Client: The target is a bacterial 2-C-methyl-D-erythritol 2,4-cyclodiphosphate synthase: MAHSDGDVLLHALCDAMLGAAKMGDIGRHFPDTSSDYKNIDSKILLAQTNELIAAKNYRVGNLDVTVAAQQPKLKPFIPEMEETIARILGIDVDAVSIKATTTEQLGFEGREEGISVHAVVLLETLS

The starting nanobody is: QVQLQESGGGLVQAGGSLRLSCAASRSISSINSMNWYRQPPGMQRELVATILSSGVPAYADSVKGRFTISRDRARNTVYLQMNSLKPEDTGVYYCNALLLDLEEDVTLHYWGQGTQVTVSS

Predicted complex (target, then binder):
């Protein structure tokens, strides 16, 4: 699995979680990680983000992630990624949906590191 | 305001162990996460371990299986047990507290002064 591709996905998910909670983006809450996120385990960042939204009385209800990359390297790893995310967020794996698509045209659009990630998160009030 | 005081650093041979402590000036149950960072010589600070307010720990891949983060809520103290130490683990270790300020809707990071860990080969 491409480590940097998984990091981009997890960071996009964190941004979506914070955005859905009206808490801004990763950089507002993790300034060191926004400048050095290549050196941090993104699973740790996800766990910390989940703790932050829980402090605002939210949990993740479900999520949908679309990954567009020039090569379909991620498809074999999707089930493991879904299980990992579900475990970290404390939700049913059926609530985590990741899909990867190969776009041979992304090399000219939307690419910064050869990958484009869009994450949508539904939050639920804890009580 | 959270004040953090690290202790337990020192010089140790490769393969050895150290236990770092971080005492917090307020209840660690009210802090969103307690973290250990390290800064190797000439490098940027990196996250090593976190323990969430729920008590769930998480680790950087480079230390997984060798380091254990734990807490003692009665003493408001977080520990980092470091086993099987390598020269690459040399650096200044910082305790960090992450606290969401709900009134101002911002996240605050509080840092200790750091404790030096030197692992000789």
């Amino acid at each position: 699995m491409a480590h940097s591709d998984g990091d981009v996905l997890l960071h996009a998910l964190c941004d979506a979680m914070l955005g859905a909670a009206k808490m801004g983006d990763i950089g507002r809450h993790f300034p060191d990680t926004s400048s050095d996120y290549k050196n941090i385990d993104s699973k740790i960042l996800l766990a910390q983000t989940n703790e932050l939204i829980a402090a605002k009385n939210y949990r993740v209800g479900n999520l949908d992630v679309t990954v567009a990359a020039q090569q379909p390297k991620l498809k074999p790893f999707i089930p493991e990624m879904e299980e990992t995310i579900a475990r970290i967020l404390g939700i049913d794996v059926d609530a985590v949906s990741i899909k990867a698509t190969t776009t041979e045209q992304l090399g000219f659009e939307g690419r910064e590191e050869g990958i484009s990630v869009h994450a949508v998160v539904l939050l639920e009030t804890l009580s | 305001q959270v004040q953090l005081q690290e202790s337990g650093g020192g010089l140790v041979q490769a393969g050895g162990s150290l236990r770092l402590s971080c005492a917090a000036s307020r209840s660690i149950s009210s802090i969103n996460s307690m973290n250990w960072y390290r800064q190797p010589p000439g490098m940027q600070r990196e996250l090593v371990a976190t323990i969430l307010s729920s008590g769930v720990p998480a680790y950087a891949d480079s230390v997984k299986g060798r380091f254990t983060i734990s807490r003692d809520r009665a003493r408001n103290t977080v520990y980092l047990q470091m086993n099987s130490l390598k020269p690459e683990d040399t650096g200044v270790y910082y305790c960090n507290a992450l606290l969401l300020d709900l009134e101002e809707d911002v996240t605050l990071h509080y840092w200790g002064q750091g404790t030096q860990v030197t692992v000789s080969s």

What is the site like?

Consultant: It combines helices and loops. On the target, a helical stretch carries hydrophobic Ile44, Ala47, Leu52 and Ala55 among polar Lys43, Gln48, Glu51 and Lys56. Arg28, His29 and a loop around Tyr37 also contribute. Numbering runs sequentially along each chain, with no antibody scheme. Every structure and effect on binding here comes from computation, not experiment.

Client: What does T50P do in the binder's CDR2?

Consultant: Thr50 has no assignable contacts, because the starting design has no reliable placement on the target. The candidate scores about level with it and is just as hard to place. The start remains the incumbent, the best design so far.

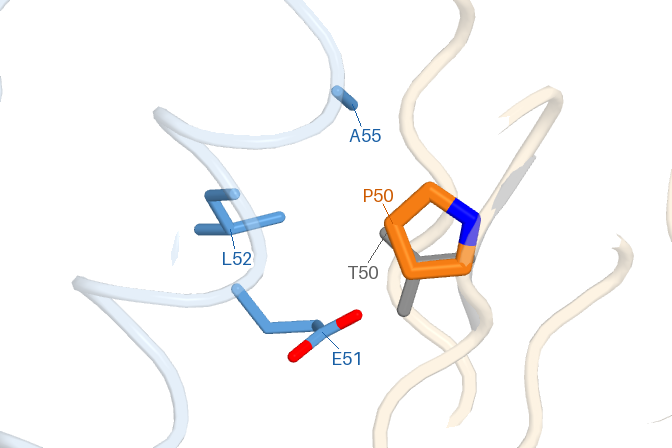
T50P near target Glu51, Leu52 and Ala55, with the old binder overlaid on the new pose; the old side chain is gray, the new one orange and target residues blue. Here and below, any dashes link polar atoms that lie close in one sampled model; some don't hold up in repeat predictions, and the text doesn't count them.

Client: And L102I with T107N, in CDR3?

Consultant: The partners of Leu102 and Thr107 are unknown at this stage. The pair gives a predicted loss and is dropped. One mutation moves a branch toward the backbone and the other swaps a hydroxyl for an amide, but no dependable structure explains the result.

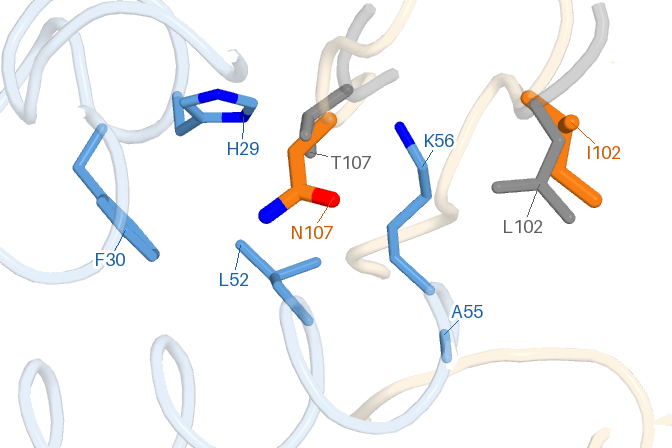
L102I and T107N with target His29, Phe30, Leu52, Ala55 and Lys56.

Client: What about S54Y and Y59R in CDR2?

Consultant: Neither Ser54 nor Tyr59 can be located against the target. The prediction hardly moves, and the binding arrangement stays uncertain, so the start is retained.

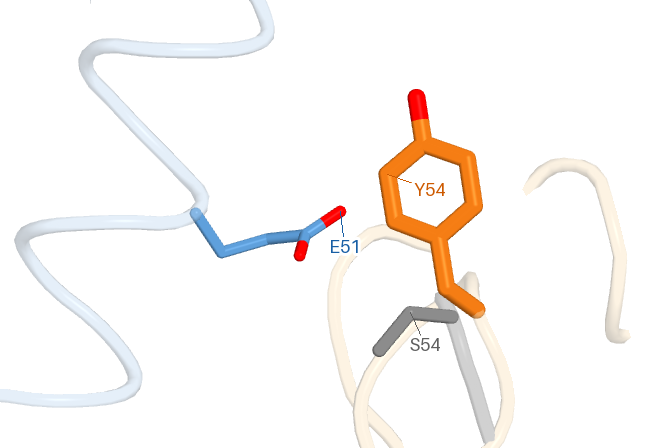
S54Y beside target Glu51.

Client: N32D puts a negative charge in CDR1. What happens?

Consultant: Asn32 likewise has no known partner, and the mutation is predicted to be harmless without helping. The complex is still unresolved, so this says little about what the position prefers. The incumbent stays.

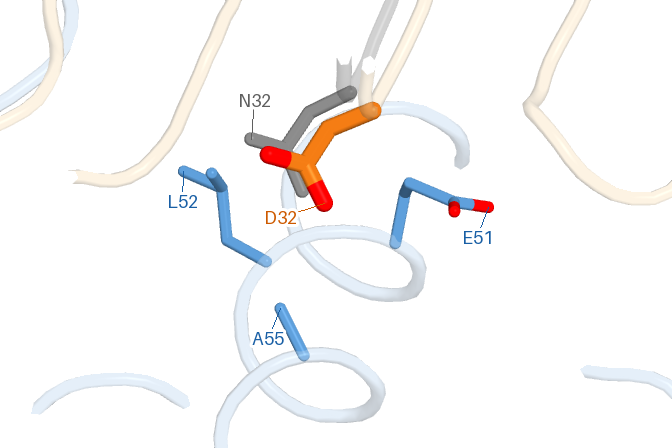
N32D with target Glu51, Leu52 and Ala55.

Client: D105N removes a negative charge from CDR3. How does that fare?

Consultant: Asp105 has no trustworthy contacts to compare. This candidate is predicted to bind better and becomes the incumbent. The nanobody now takes a defined position, with its Asn105 hydrogen bonding to target Lys56. A neutral amide may be easier to bury than a carboxylate, though that bond alone doesn't explain the preference, since aspartate could also pair with lysine.

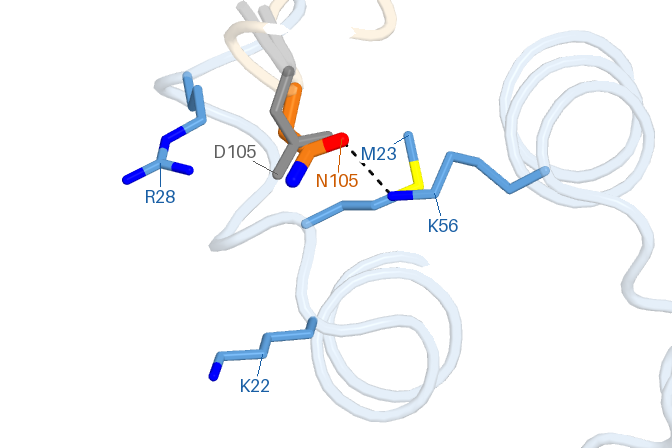
D105N among target Lys22, Met23, Arg28 and Lys56.

Client: How about T50D with L52F in CDR2?

Consultant: Binder Thr50 rests against target Ile44 and hydrogen bonds to Gln48, while binder Leu52 lies against target Gln48 and Glu51. The modelled interaction gets weaker, so neither mutation is kept. The placement becomes unreliable again. A charge beside hydrophobic Ile44 could be responsible, as could crowding by the phenyl ring.

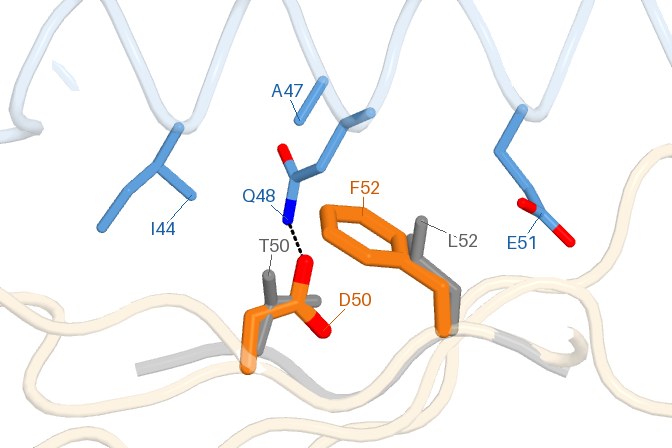
T50D and L52F with target Ile44, Ala47, Gln48 and Glu51.

Client: What follows from S53K in CDR2 plus V106Y in CDR3?

Consultant: Ser53 hydrogen bonds to target Glu51, and Val106 sits against target Arg28. The candidate scores above the incumbent and replaces it. Yet Lys53 only brushes Glu51, and Tyr106 only grazes Arg28, so the contacts don't account for the gain. Lysine might attract the glutamate at a distance, but neither mutation can be credited separately.

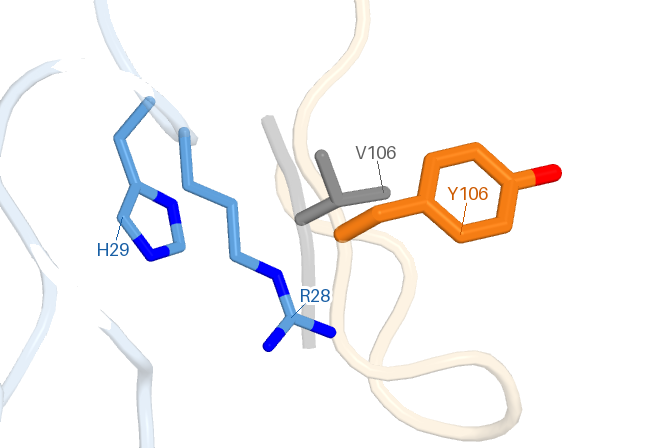
V106Y beside target Arg28 and His29.

Client: And N35T in CDR1 together with T107Q in CDR3?

Consultant: Asn35 hydrogen bonds to target Gln48. Thr107 bonds to the backbone of target His29 and nestles against that residue and target Leu52. There is a large predicted loss, and the pair is discarded. No credible pose remains. Both mutations alter the reach of a hydrogen-bonding side chain, so either could be the cause.

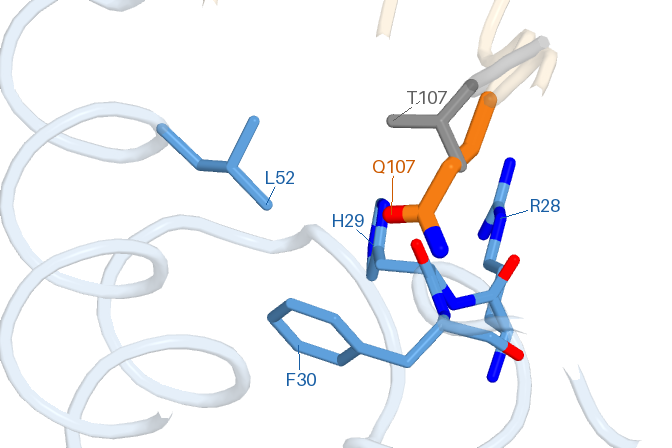
T107Q, with the variant overlaid on the earlier design's pose, near target Arg28, His29, Phe30 and Leu52.

Client: What does N105F do in CDR3?

Consultant: In the incumbent, Asn105 hydrogen bonds to target Lys56 and the backbone of Lys22, while its own backbone bonds to target Arg28. Phenylalanine is predicted to be very harmful, so asparagine stays. The candidate cannot be placed with confidence. The ring cannot make those side-chain bonds and is probably too bulky for this polar spot.

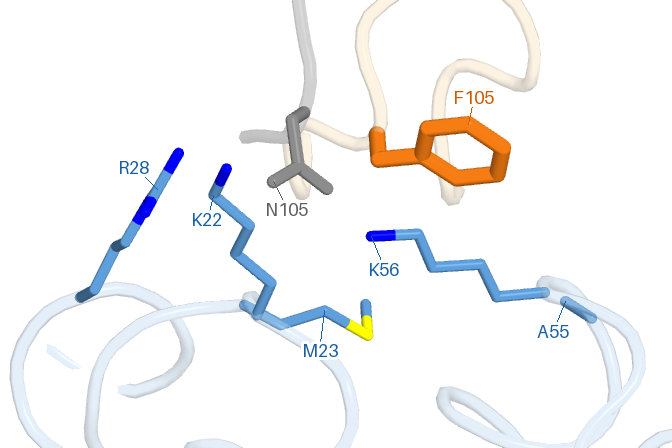
N105F with target Lys22, Met23, Arg28, Ala55 and Lys56.

Client: What about T107Q alone?

Consultant: This again replaces the threonine that touches target His29 and Leu52. The candidate scores far below the incumbent, loses its defined pose and is set aside. Glutamine is probably too long to reproduce threonine's close fit. T107Q is therefore enough to cause a large loss, leaving the effect of N35T unknown.

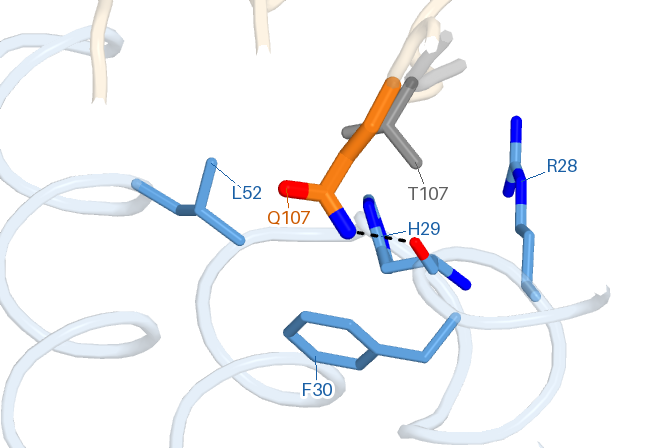
T107Q with target Arg28, His29, Phe30 and Leu52.

Client: How do N32I in CDR1 and L100I in CDR3 do together?

Consultant: Asn32 only skims target Glu51 and Ala55, while Leu100 contacts target Met23, Leu52 and Lys56. The modelled interaction gets stronger, and both mutations are carried forward. Ile32 presses against target Glu51 and Leu52, and Ile100 against target Ala55 and Lys56. Better hydrophobic coverage of the helix is a plausible reason.

Elsewhere, binder Thr107 trades its bond to the backbone of target His29 for one to the side chain, and loses contact with target Leu52. Binder Asp61 also loses a salt bridge to target Lys43.

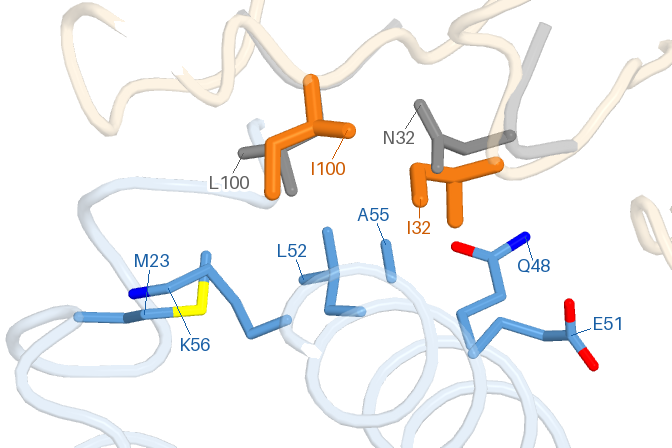
N32I and L100I with target Met23, Gln48, Glu51, Leu52, Ala55 and Lys56.

Client: What about A58M in CDR2?

Consultant: Ala58 scarcely reaches target Ile44. The mutation is predicted to be helpful and joins the incumbent. Met58 lies across target Lys43, Ile44 and Ala47, so its long, flexible side chain probably covers nonpolar surface that alanine leaves open.

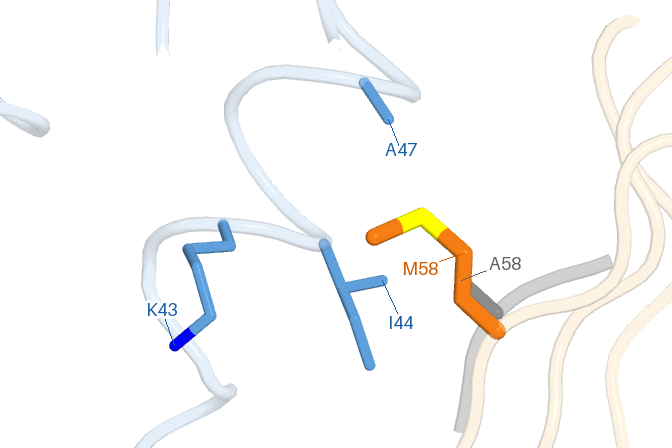
A58M with target Lys43, Ile44 and Ala47.

Client: I100L restores the original CDR3 residue. Does it matter?

Consultant: Ile100 now touches target Met23, Leu52, Ala55 and Lys56. Predicted binding is essentially unchanged, so isoleucine stays. Leucine meets the same residues, although binder Leu102 loses contact with target Lys56. Either isomer seems to fit, which suggests that N32I supplies the gain in the earlier pair.

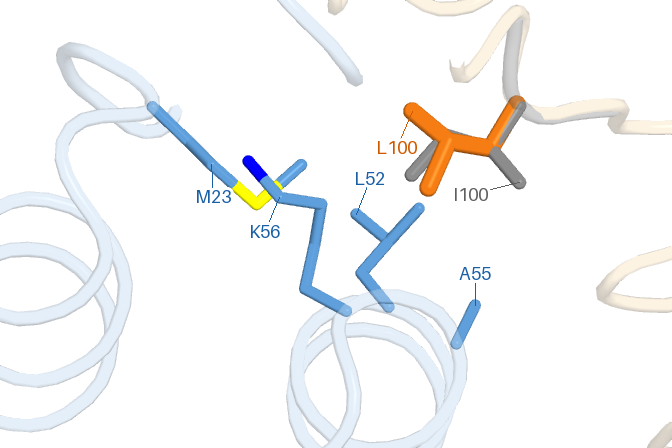
I100L with target Met23, Leu52, Ala55 and Lys56.

Client: And L52N in the binder's CDR2?

Consultant: That leucine covers target Ala47, Gln48 and Glu51. The candidate is predicted to bind far worse and is rejected. Asn52 touches and hydrogen bonds to Glu51, but no longer covers the other two. The whole pose shifts: binder Tyr37 leaves target Tyr37, and binder Gln44 loses its bond to the backbone of target Ser35 and its contact with Asp36. Leucine's nonpolar bulk seems to seat the nanobody in a way the new bond cannot.

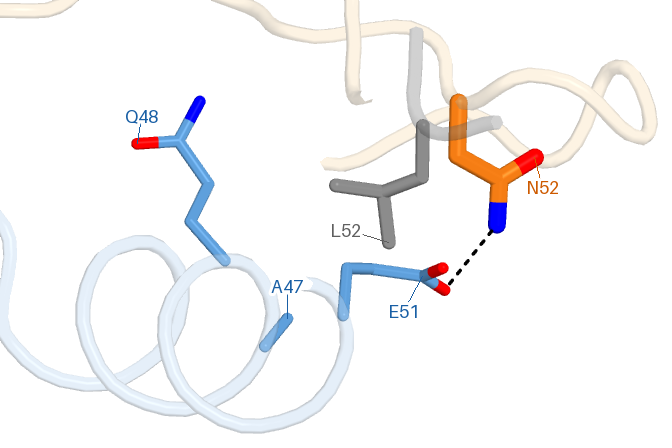
L52N with target Ala47, Gln48 and Glu51.

Client: What comes of V56M in CDR2 with L102E in CDR3?

Consultant: Val56 has no consistent partner, while Leu102 leans on target Ala55 and Lys56. The candidate scores on a par with the incumbent, which is retained. Neither new side chain keeps a steady contact, so Glu102 forms no lasting salt bridge with target Lys56. The packing by Leu102 appears dispensable, at least in this pairing.

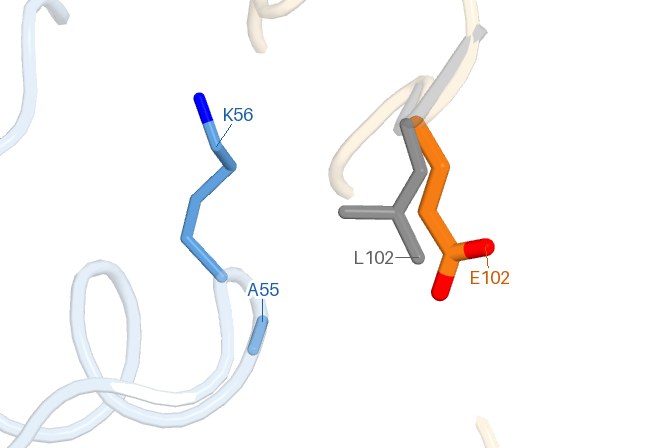
L102E beside target Ala55 and Lys56.

Client: How about Y59W in CDR2 with T107N in CDR3?

Consultant: Tyr59 makes only glancing contact with target Ile44. Thr107 hydrogen bonds to target His29 and, in this incumbent, touches both it and target Leu52. The result is a predicted loss, so neither mutation is adopted.

Trp59 still hardly reaches Ile44. Asn107 touches His29 and bonds to its backbone but misses target Leu52, and binder Met58 slips off target Lys43. Losing threonine's methyl group may matter. Every candidate replacing Thr107 scores lower, although asparagine never appears alone.

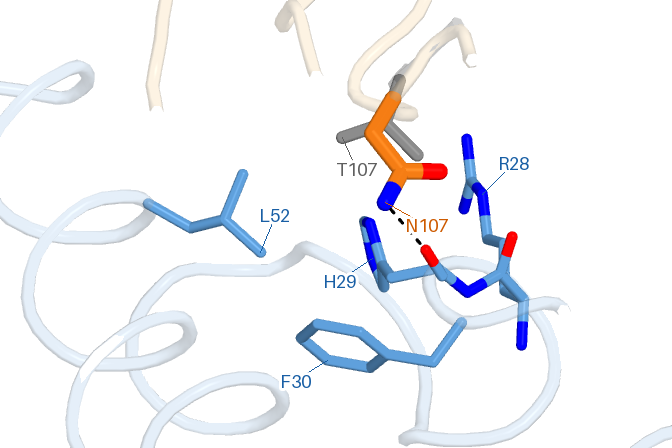
T107N with target Arg28, His29, Phe30 and Leu52.

Client: Which design comes out best overall?

Consultant: The one carrying N32I, S53K, A58M, L100I, D105N and V106Y. It is predicted to bind far better than the start, with moderate confidence in the modelled interface. Its sequence is: QVQLQESGGGLVQAGGSLRLSCAASRSISSIISMNWYRQPPGMQRELVATILKSGVPMYADSVKGRFTISRDRARNTVYLQMNSLKPEDTGVYYCNALLIDLEENYTLHYWGQGTQVTVSS

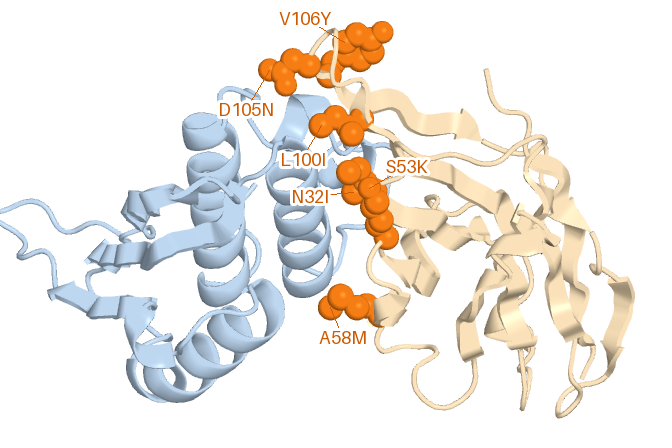
The final complex, with the target pale blue, the binder pale orange and side chains that differ from the start as orange spheres.

Client: So what does this target want from a binder?

Consultant: The predictions favor nonpolar side chains along the target's helix from Lys43 to Lys56. On the binder, that means Ile32, Leu52, Met58 and either isoleucine or leucine at 100. They also favor compact hydrogen-bonding residues in CDR3: Asn105 facing target Lys56, and Thr107 facing target His29.

In the model, binder Ser33, Asn35 and Thr50 bond to target Gln48, and binder Ser54 to target Glu51. Framework residues Tyr37, Gln44, Arg45, Glu46 and Trp111 hold the target's loop around Tyr37 and Lys38. The individual worth of these contacts is not established.

The predictions argue against aspartate or phenylalanine at binder position 105, glutamine and possibly asparagine at 107, asparagine at 52, and Asp50 combined with Phe52. Positions 56 and 102 look more tolerant. Above all, they favor keeping the nonpolar packing of binder Leu52 on the helix, even when a replacement offers a new hydrogen bond.